Mutating an antibody Fv against a DUF177 protein

The target, a DUF177 domain-containing protein from unclassified Flavobacteriales: MYSLKLNKENFNKKIKFEISDEFFETYTFDRFENAKLQISLFLERKGVSSNYLLKFKLEGILIDIACDICGDNLDFKINNETEFIVKESTKINNSDDEIIFIDPKQKVIELNQFFYELIYISIPQRITHETSKSECNIEMLRLIEKYKENKKIDTSSWDKLKELKID

The starting Fv: VH: QVQLVQSGAEVKKPGASVKVSCKASGYISRFYNLHWVRQAPGQRLEWMGWILLYYGNTRYSQKFQDRVTITRDTSTTTAYMELSSLRSEDTAVYYCALKNAVYSYTTLDIWGQGTMVTVSS VL: DIVMTQSPDSLAVSLGERATINCKSSQSLLDKDVDLSYLAWYQQKPGQPPNLLIYWASYRYSGVPDRFSGSGSGTDFTLTISSLQAEDVAVYYCHQNYSPPETFGGGTKVEIK

Predicted complex (target, then binder):
């Protein structure tokens, strides 16, 4: 799914990943049906140290989350960051969750669980129209229906594009 | 190194359920996923599903998804596999195994000893 | 589902001779982004769980003797035991973790001739 080569070309630059629908089929979430997420990765090597810093930044929108007050769906904008220390070591007995030990012969690191964890921790326990800086009510739905009408064509994702009822 | 110790052998009748336990002896990083794999006598290994031990998310083989439930108890570092509506063809050794999600190039590198489940009338 | 086909079903080899086991997948196991095939080899002795030998088609797992080697990419893979030892008598399985459900080959039983 998502992997990164640990070569000189990938150190000290930002690498962007678009999170696919296939990822969510494997790593499922109960809180939303759809999402448009991007994760940026920065792999930082400090000098000749065998240590790296692995930095992640999540940006995007979770789609069709139920408001915890009114039950109406809303779209929720999320942003978060996390980082890990990666140490090269021939002893691959991880006793510390904050430090990732990898074999120096390892050329690739798998990113899927880092992505899952970052998304998981970025979802607040409580999501409401107030916390999303929107309002629960009919007026808001009316405005959203106008925007959805302008975005009626769904070419590459689920056919969940809601048709507006008869004008 | 982490060791996986499974519950003992079981004999069941058709239509019953079985619940096999798999206890980790030692520390498990949150980057380990636990898999269940079975092997009928003289047959190939058959993957059943996995669980993200830390988060509890599960993925099942479509063959088993109607009958299998994988759970865990984080306080005892124990995973469970329950198979319902047993048939004679479910007679097999059931293994739990660990995969490190960061090193998914390393597939199933730590295995439990296996649990024999015999289904007979 | 990705079908894994091993050949031969059984193999008898004299001590110190080469054993060669083949595995073919119904779909490519190659991840083009990292240029690696998600193919593993396991050894299983009677009454024991499988032991990992090879991952990414050709990388020996820690502690595995260097007489074990893997080769191949995409759909065709080979496990070679360069000089068979008595302790190598076992059943050998290939395994793909490219796409769920993960699947195993039918096994190859290796015996001393």
């Amino acid at each position: 799914m998502y992997s990164l080569k640990l070569n000189k070309e990938n150190f000290n630059k930002k690498i962007k990943f678009e999170i696919s629908d296939e990822f969510f089929e494997t790593y499922t979430f109960d809180r939303f049906e759809n999402a448009k997420l991007q994760i940026s990765l920065f792999l930082e090597r400090k000098g000749v140290s065998s240590n790296y810093l692995l930095k992640f930044k999540l940006e995007g929108i979770l789609i069709d989350i139920a408001c915890d007050i009114c039950g109406d769906n809303l779209d929720f904008k999320i942003n978060n960051e996390t980082e890990f220390i990666v140490k090269e070591s021939t002893k691959i007995n991880n006793s510390d969750d904050e430090i990732i030990f990898i074999d120096p012969k390892q050329k690739v690191i798998e990113l899927n669980q880092f992505f899952y964890e970052l998304i998981y921790i970025s979802i607040p326990q409580r999501i409401t129209h107030e916390t999303s800086k929107s309002e629960c009510n009919i007026e808001m739905l009316r405005l959203i229906e106008k925007y959805k009408e302008n975005k009626k064509i769904d070419t590459s994702s689920w056919d969940k594009l809601k048709e507006l009822k008869i004008d | 190194q982490v060791q996986l110790v499974q519950s003992g052998a079981e004999v069941k009748k058709p239509g019953a359920s079985v619940k096999v336990s798999c206890k980790a002896s030692g520390y498990i990083s949150r980057f380990y996923n636990l898999h269940w794999v079975r092997q009928a006598p003289g047959q190939r290994l058959e993957w059943m599903g996995w669980i993200l031990l830390y988060y509890g998310n599960t993925r099942y083989s479509q063959k088993f998804q109607d009958r299998v439930t994988i759970t865990r108890d984080t306080s005892t570092t124990t995973a469970y596999m329950e198979l319902s509506s047993l048939r004679s063809e479910d007679t097999a050794v059931y293994y739990c195994a660990l995969k490190n999600a960061v090193y998914s190039y390393t597939t199933l590198d730590i295995w439990g000893q296996g649990t024999m489940v015999t289904v007979s009338s | 589902d990705i079908v894994m086909t091993q050949s031969p079903d059984s193999l008898a080899v004299s001590l110190g001779e080469r054993a060669t086991i083949n595995c073919k997948s119904s779909q490519s196991l190659l991840d083009k982004d990292v240029d690696l095939s998600y193919l593993a080899w396991y050894q299983q002795k009677p009454g024991q769980p499988p032991n990992l030998l090879i991952y990414w088609a050709s990388y020996r797992y820690s502690g595995v003797p260097d007489r074990f080697s893997g080769s191949g990419s995409g759909t065709d893979f080979t496990l070679t035991i360069s000089s068979l030892q008595a302790e190598d008598v076992a059943v050998y399985y290939c395994h793909q973790n490219y796409s769920p459900p993960e699947t195993f080959g039918g096994g190859t039983k290796v015996e001393i001739k």

The site combines a helical surface (Q113, F114, Y116, E117, Y120), strands (S3 to K5, I100 to I102, V108 to E110) and loops around Y27 and I92 to D97. Binder residues are marked HC or LC for heavy or light chain, numbered sequentially along each; unmarked residues are the target's. All structures and effects here come from a prediction model, with no binding measured. Each variant is built on and compared with the reference, the best design so far.

The first variant pairs HC N33S in CDR-H1 with LC S37N in CDR-L1. HC N33 grazes Q113, while LC S37 has no steady contact. The way I see it, the pair is a large predicted loss for binding. The model cannot place the variant reliably, and neither mutation can be blamed alone.

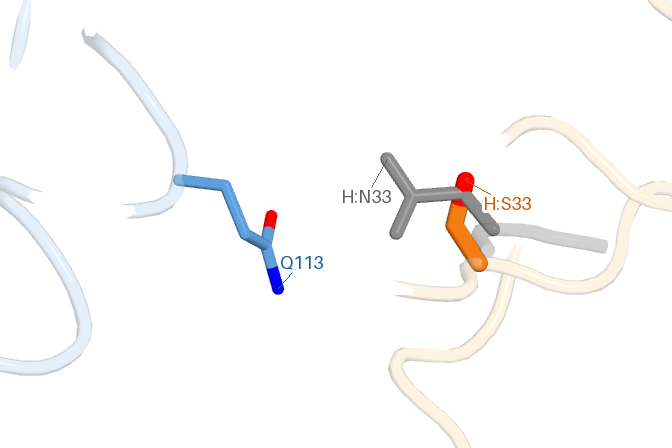
HC N33S near Q113, with the old side chain gray, the new one orange and target residues blue. Dashes in these pictures mark polar contacts in a single prediction; the discussion ignores those that don't recur across predictions.

HC A101Y enlarges a CDR-H3 alanine that rests against Q113. It weakens predicted binding. No dependable pose emerges; perhaps the ring needs more room than the helix allows.

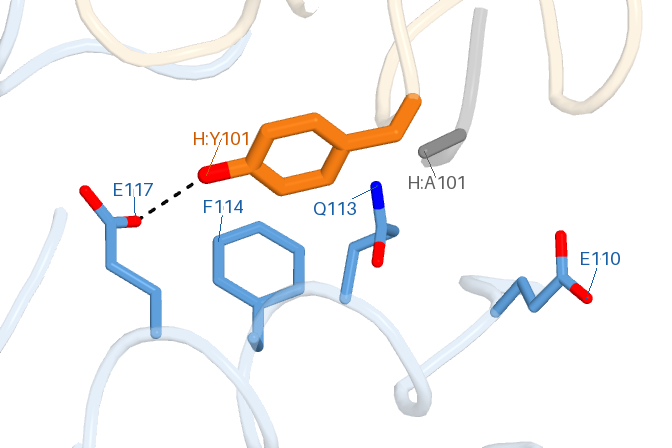
HC A101Y with E110, Q113, F114 and E117.

Also in CDR-H3, HC Y105R and HC T107P replace a tyrosine that brushes Q106 and a threonine without steady contact. The change hurts predicted binding. The pose is uncertain, and either the added charge or proline's backbone constraint could be responsible.

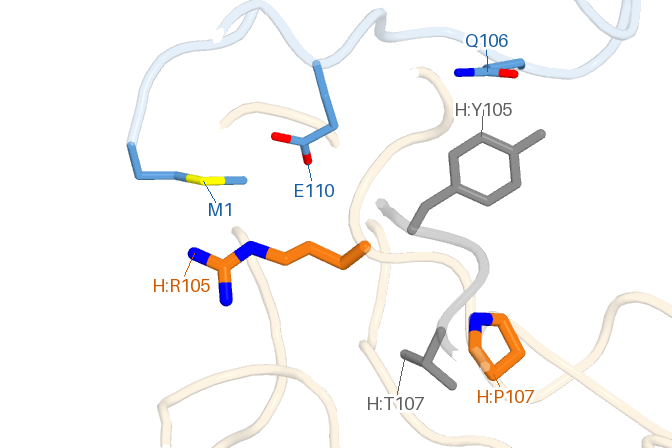
HC Y105R and HC T107P with M1, Q106 and E110.

HC A101H tries a smaller, more polar ring in place of the alanine against Q113. With it, the binder is predicted to fall far below the reference. Again the placement is unreliable. Two different rings now fare badly here, suggesting limited space.

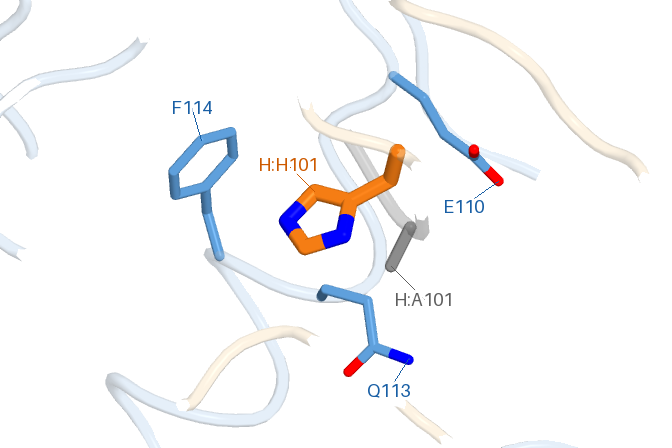
HC A101H with E110, Q113 and F114.

LC V34W changes a CDR-L1 valine nestled against S3, K5 and V108. I read it as a large loss in predicted binding. The model finds no convincing pose, plausibly because tryptophan overfills a spot that suits valine.

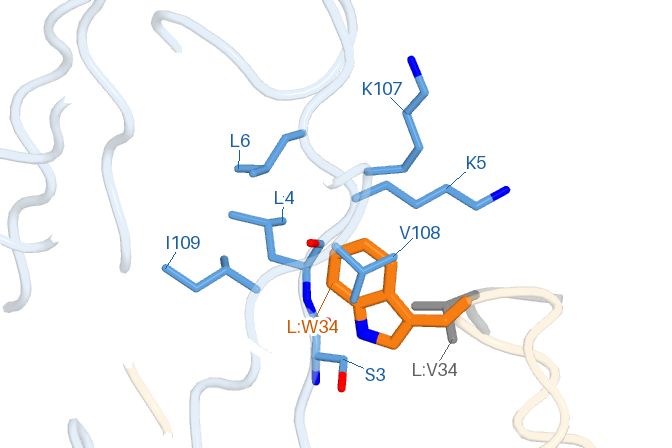
LC V34W, overlaid on the reference pose, with S3, K5 and V108.

HC S29R lengthens a CDR-H1 serine in light contact with N94 and D97. It sharply weakens predicted binding. With no trustworthy pose, the cause is unclear, but nearby acidic residues evidently do not guarantee that arginine will fit.

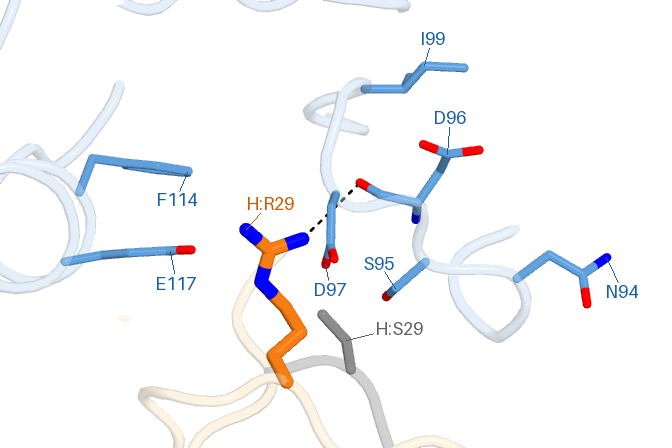
HC S29R with N94, D96, D97 and E117.

HC S29R now comes with HC Y103N, replacing a CDR-H3 tyrosine that lies against I92, F101 and I102. The change badly hurts predicted binding. The pose remains unresolved. Losing the ring could cost hydrophobic packing, but HC S29R does badly alone, so the effect of HC Y103N is unknown.

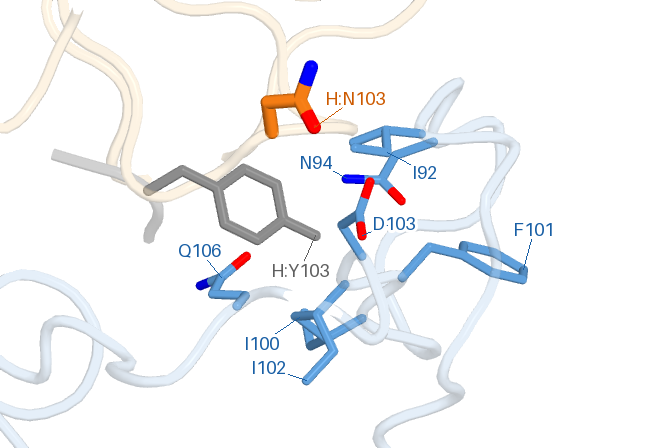
HC Y103N, overlaid on the reference pose, with I92, F101 and I102.

HC N57E alters a CDR-H2 asparagine that hydrogen-bonds to the side chain and backbone of T28. With it in place, the binder is predicted to trail the reference by far. No reliable pose results. Glutamate is longer and cannot donate hydrogen bonds through its side chain, which probably disrupts this pairing.

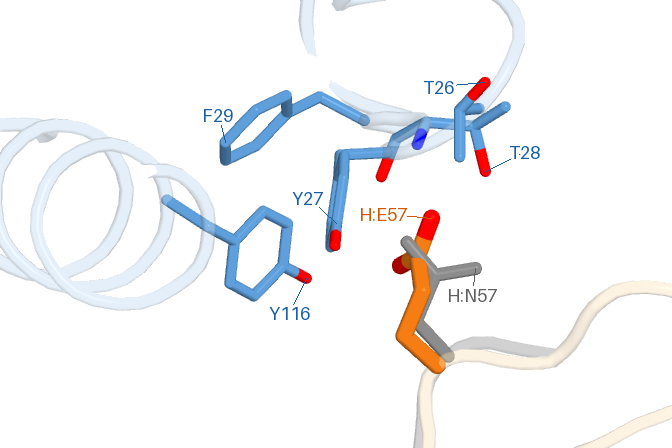
HC N57E, overlaid on the reference pose, with Y27, T28 and Y116.

HC F31H and HC L52I come together. The CDR-H1 phenylalanine contacts I100, Q113 and F114; the CDR-H2 leucine contacts Y27 and Y116. To my eye, the pair is roughly a non-event for predicted binding. Histidine keeps F114 and hydrogen-bonds to E117, while isoleucine adds Q113. HC N33 bonds to Q113 and LC Y38 reaches M1, but HC Y55 loses its bond to E117. Gains and losses may cancel.

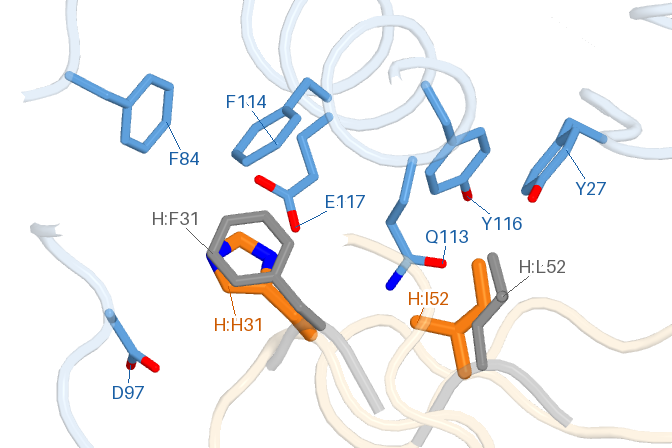
HC F31H and HC L52I with Y27, Q113, F114, Y116 and E117.

HC L52M changes only that leucine against Y27 and Y116. It improves predicted binding and becomes the reference. Methionine keeps both rings and reaches Q113, and HC N33 hydrogen-bonds to Q113. Its flexible chain may fit the aromatic surface better, though the isoleucine variant made these same contacts without an overall gain.

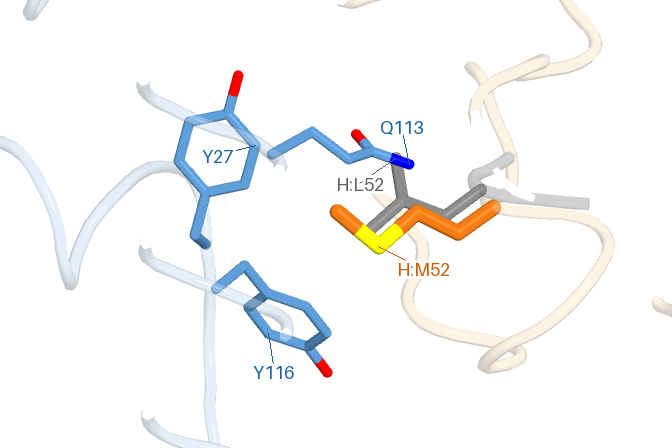
HC L52M with Y27, Q113 and Y116.

HC Y105E replaces a tyrosine that now leans on I92. The change greatly hurts predicted binding. The model cannot settle on a pose. In this background, trading a ring for a negative charge near E110 may be costly.

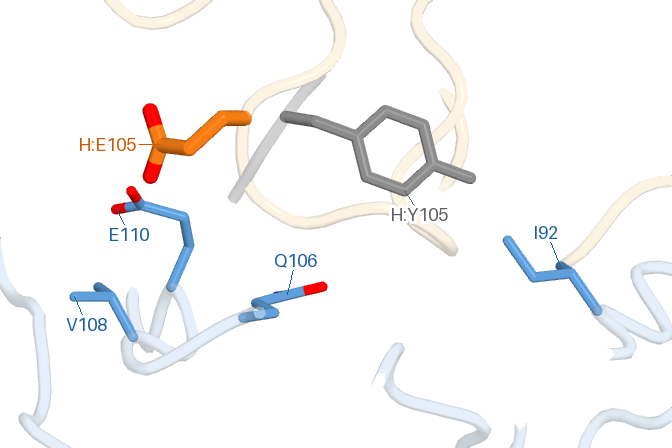
HC Y105E, overlaid on the reference pose, with I92, Q106 and E110.

HC Y105W offers I92 a larger ring instead of that tyrosine. With it, the binder is predicted to roughly match the reference. Tryptophan keeps the I92 contact, and its extra surface apparently adds little.

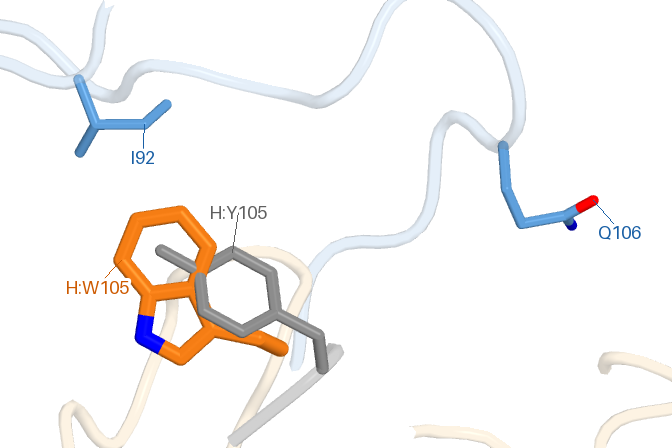
HC Y105W with I92 and Q106.

LC D33N neutralizes a CDR-L1 aspartate with no steady target contact. As I see it, this is a predicted gain for binding, and it is carried forward. Asparagine only skims S3. HC T106 gains packing against E110, while HC V102 and HC Y103 lose hydrogen bonds to the backbones of E110 and F101. These contacts do not explain the gain; removing negative charge near an acidic target might.

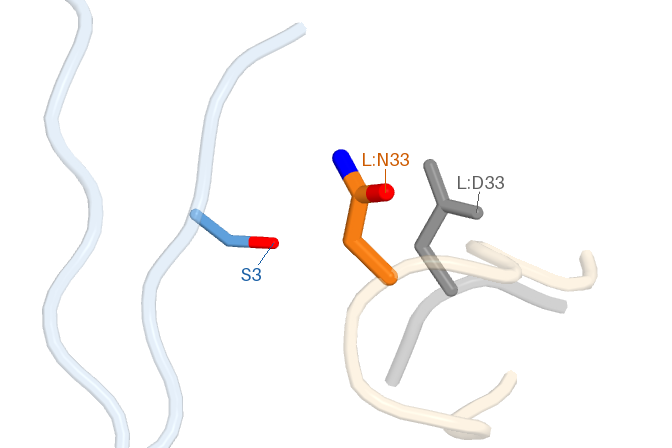
LC D33N with S3.

HC Y105E returns alongside LC Y38R in CDR-L1. HC Y105 now just brushes I92, D103 and Q106, while LC Y38 contacts M1 and hydrogen-bonds to E110. The pair improves predicted binding and becomes the reference. Arginine forms a salt bridge with E110. The glutamate packs against E110 and bonds to it through its own backbone, despite their like charges. HC V102 regains its backbone bond, though HC M52 loses Q113 and HC T106 loses E110. Arginine may offset the repulsion that troubled glutamate earlier, but it is never tested alone, and LC D33N is now present too.

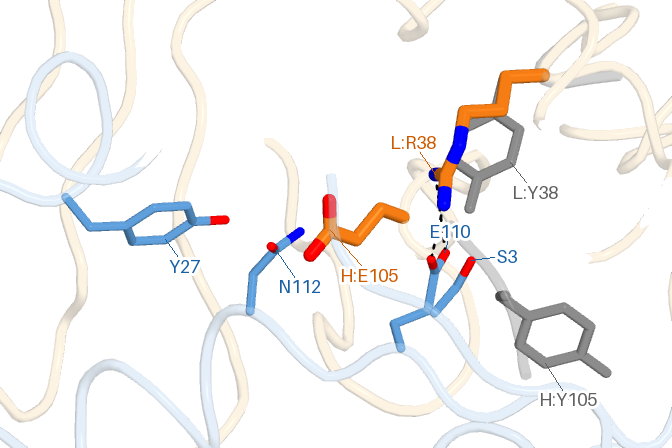
HC Y105E and LC Y38R with S3, E110 and N112, the earlier binder overlaid on the new pose.

LC R38E reverses the charge of the arginine paired with E110. The change hurts predicted binding. Glutamate makes no steady contact, and HC E105 loses its backbone bond to E110, despite new contacts elsewhere with Q106 and Q113. This supports the idea that the clustered acids need a positive partner.

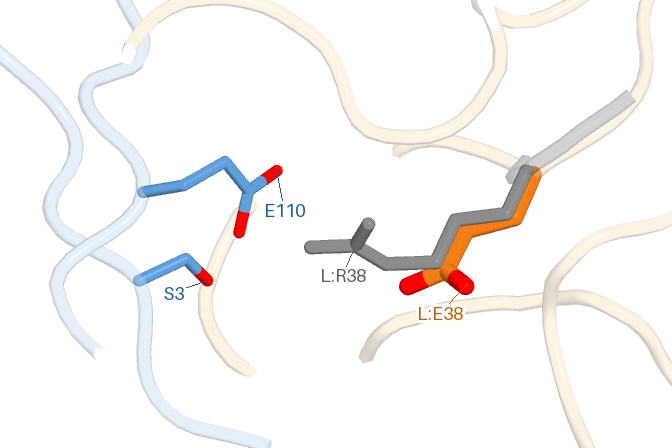
LC R38E with S3 and E110.

HC R30G removes a CDR-H1 side chain that forms a salt bridge with E117 and hydrogen-bonds to the D97 backbone. With glycine in place, the binder is predicted to fall far short of the reference. Only this residue's backbone bond to Q113 survives, and HC E105 loses its bond to E110. Arginine probably anchors the loop to this acidic patch.

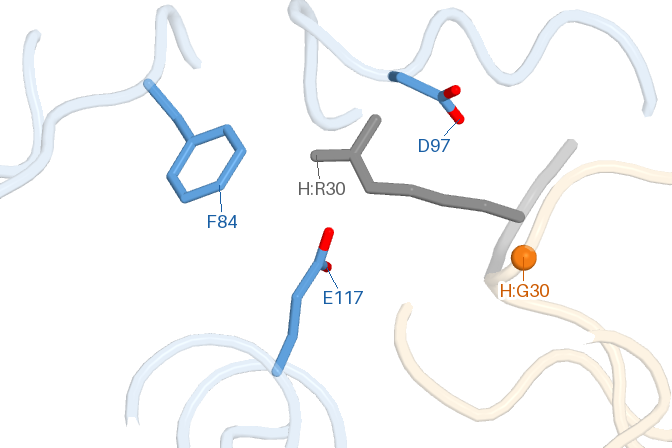
HC R30G with F84, D97 and E117.

The best design carries HC L52M, HC Y105E, LC D33N and LC Y38R. Its interface is confidently modelled, and it is predicted to bind far better than the start.

Its sequence: VH: QVQLVQSGAEVKKPGASVKVSCKASGYISRFYNLHWVRQAPGQRLEWMGWIMLYYGNTRYSQKFQDRVTITRDTSTTTAYMELSSLRSEDTAVYYCALKNAVYSETTLDIWGQGTMVTVSS VL: DIVMTQSPDSLAVSLGERATINCKSSQSLLDKNVDLSRLAWYQQKPGQPPNLLIYWASYRYSGVPDRFSGSGSGTDFTLTISSLQAEDVAVYYCHQNYSPPETFGGGTKVEIK

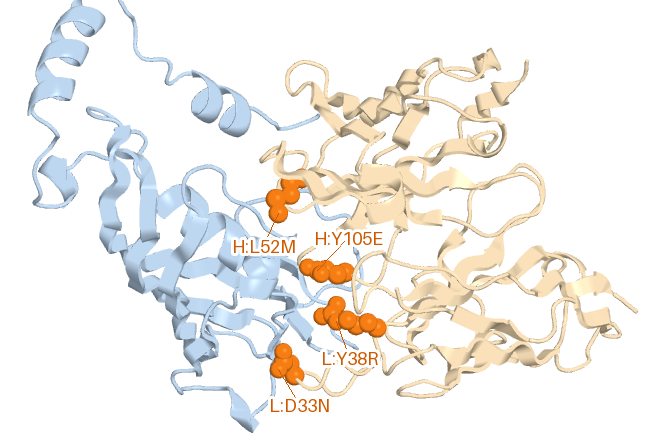
The final complex, target pale blue and binder pale orange, with side chains that differ from the start as orange spheres.

The predictions favor positive partners for this target's glutamates: HC R30 for E117 and LC R38 for E110. They also favor a neutral amide at HC 57 for T28, methionine at HC 52 against Y27 and Y116, and asparagine over aspartate at LC 33. Aromatic packing from HC F31, HC Y55 and HC Y103 completes the core, though none is tested alone.

Keep HC 29, HC 101 and LC 34 small, since every larger residue tried there lowers predicted binding. Avoid glutamate at HC 57 or LC 38, and keep the arginine at HC 30. HC 105 accepts tyrosine or tryptophan, while the predictions favor glutamate there only in the company of LC R38 and LC N33.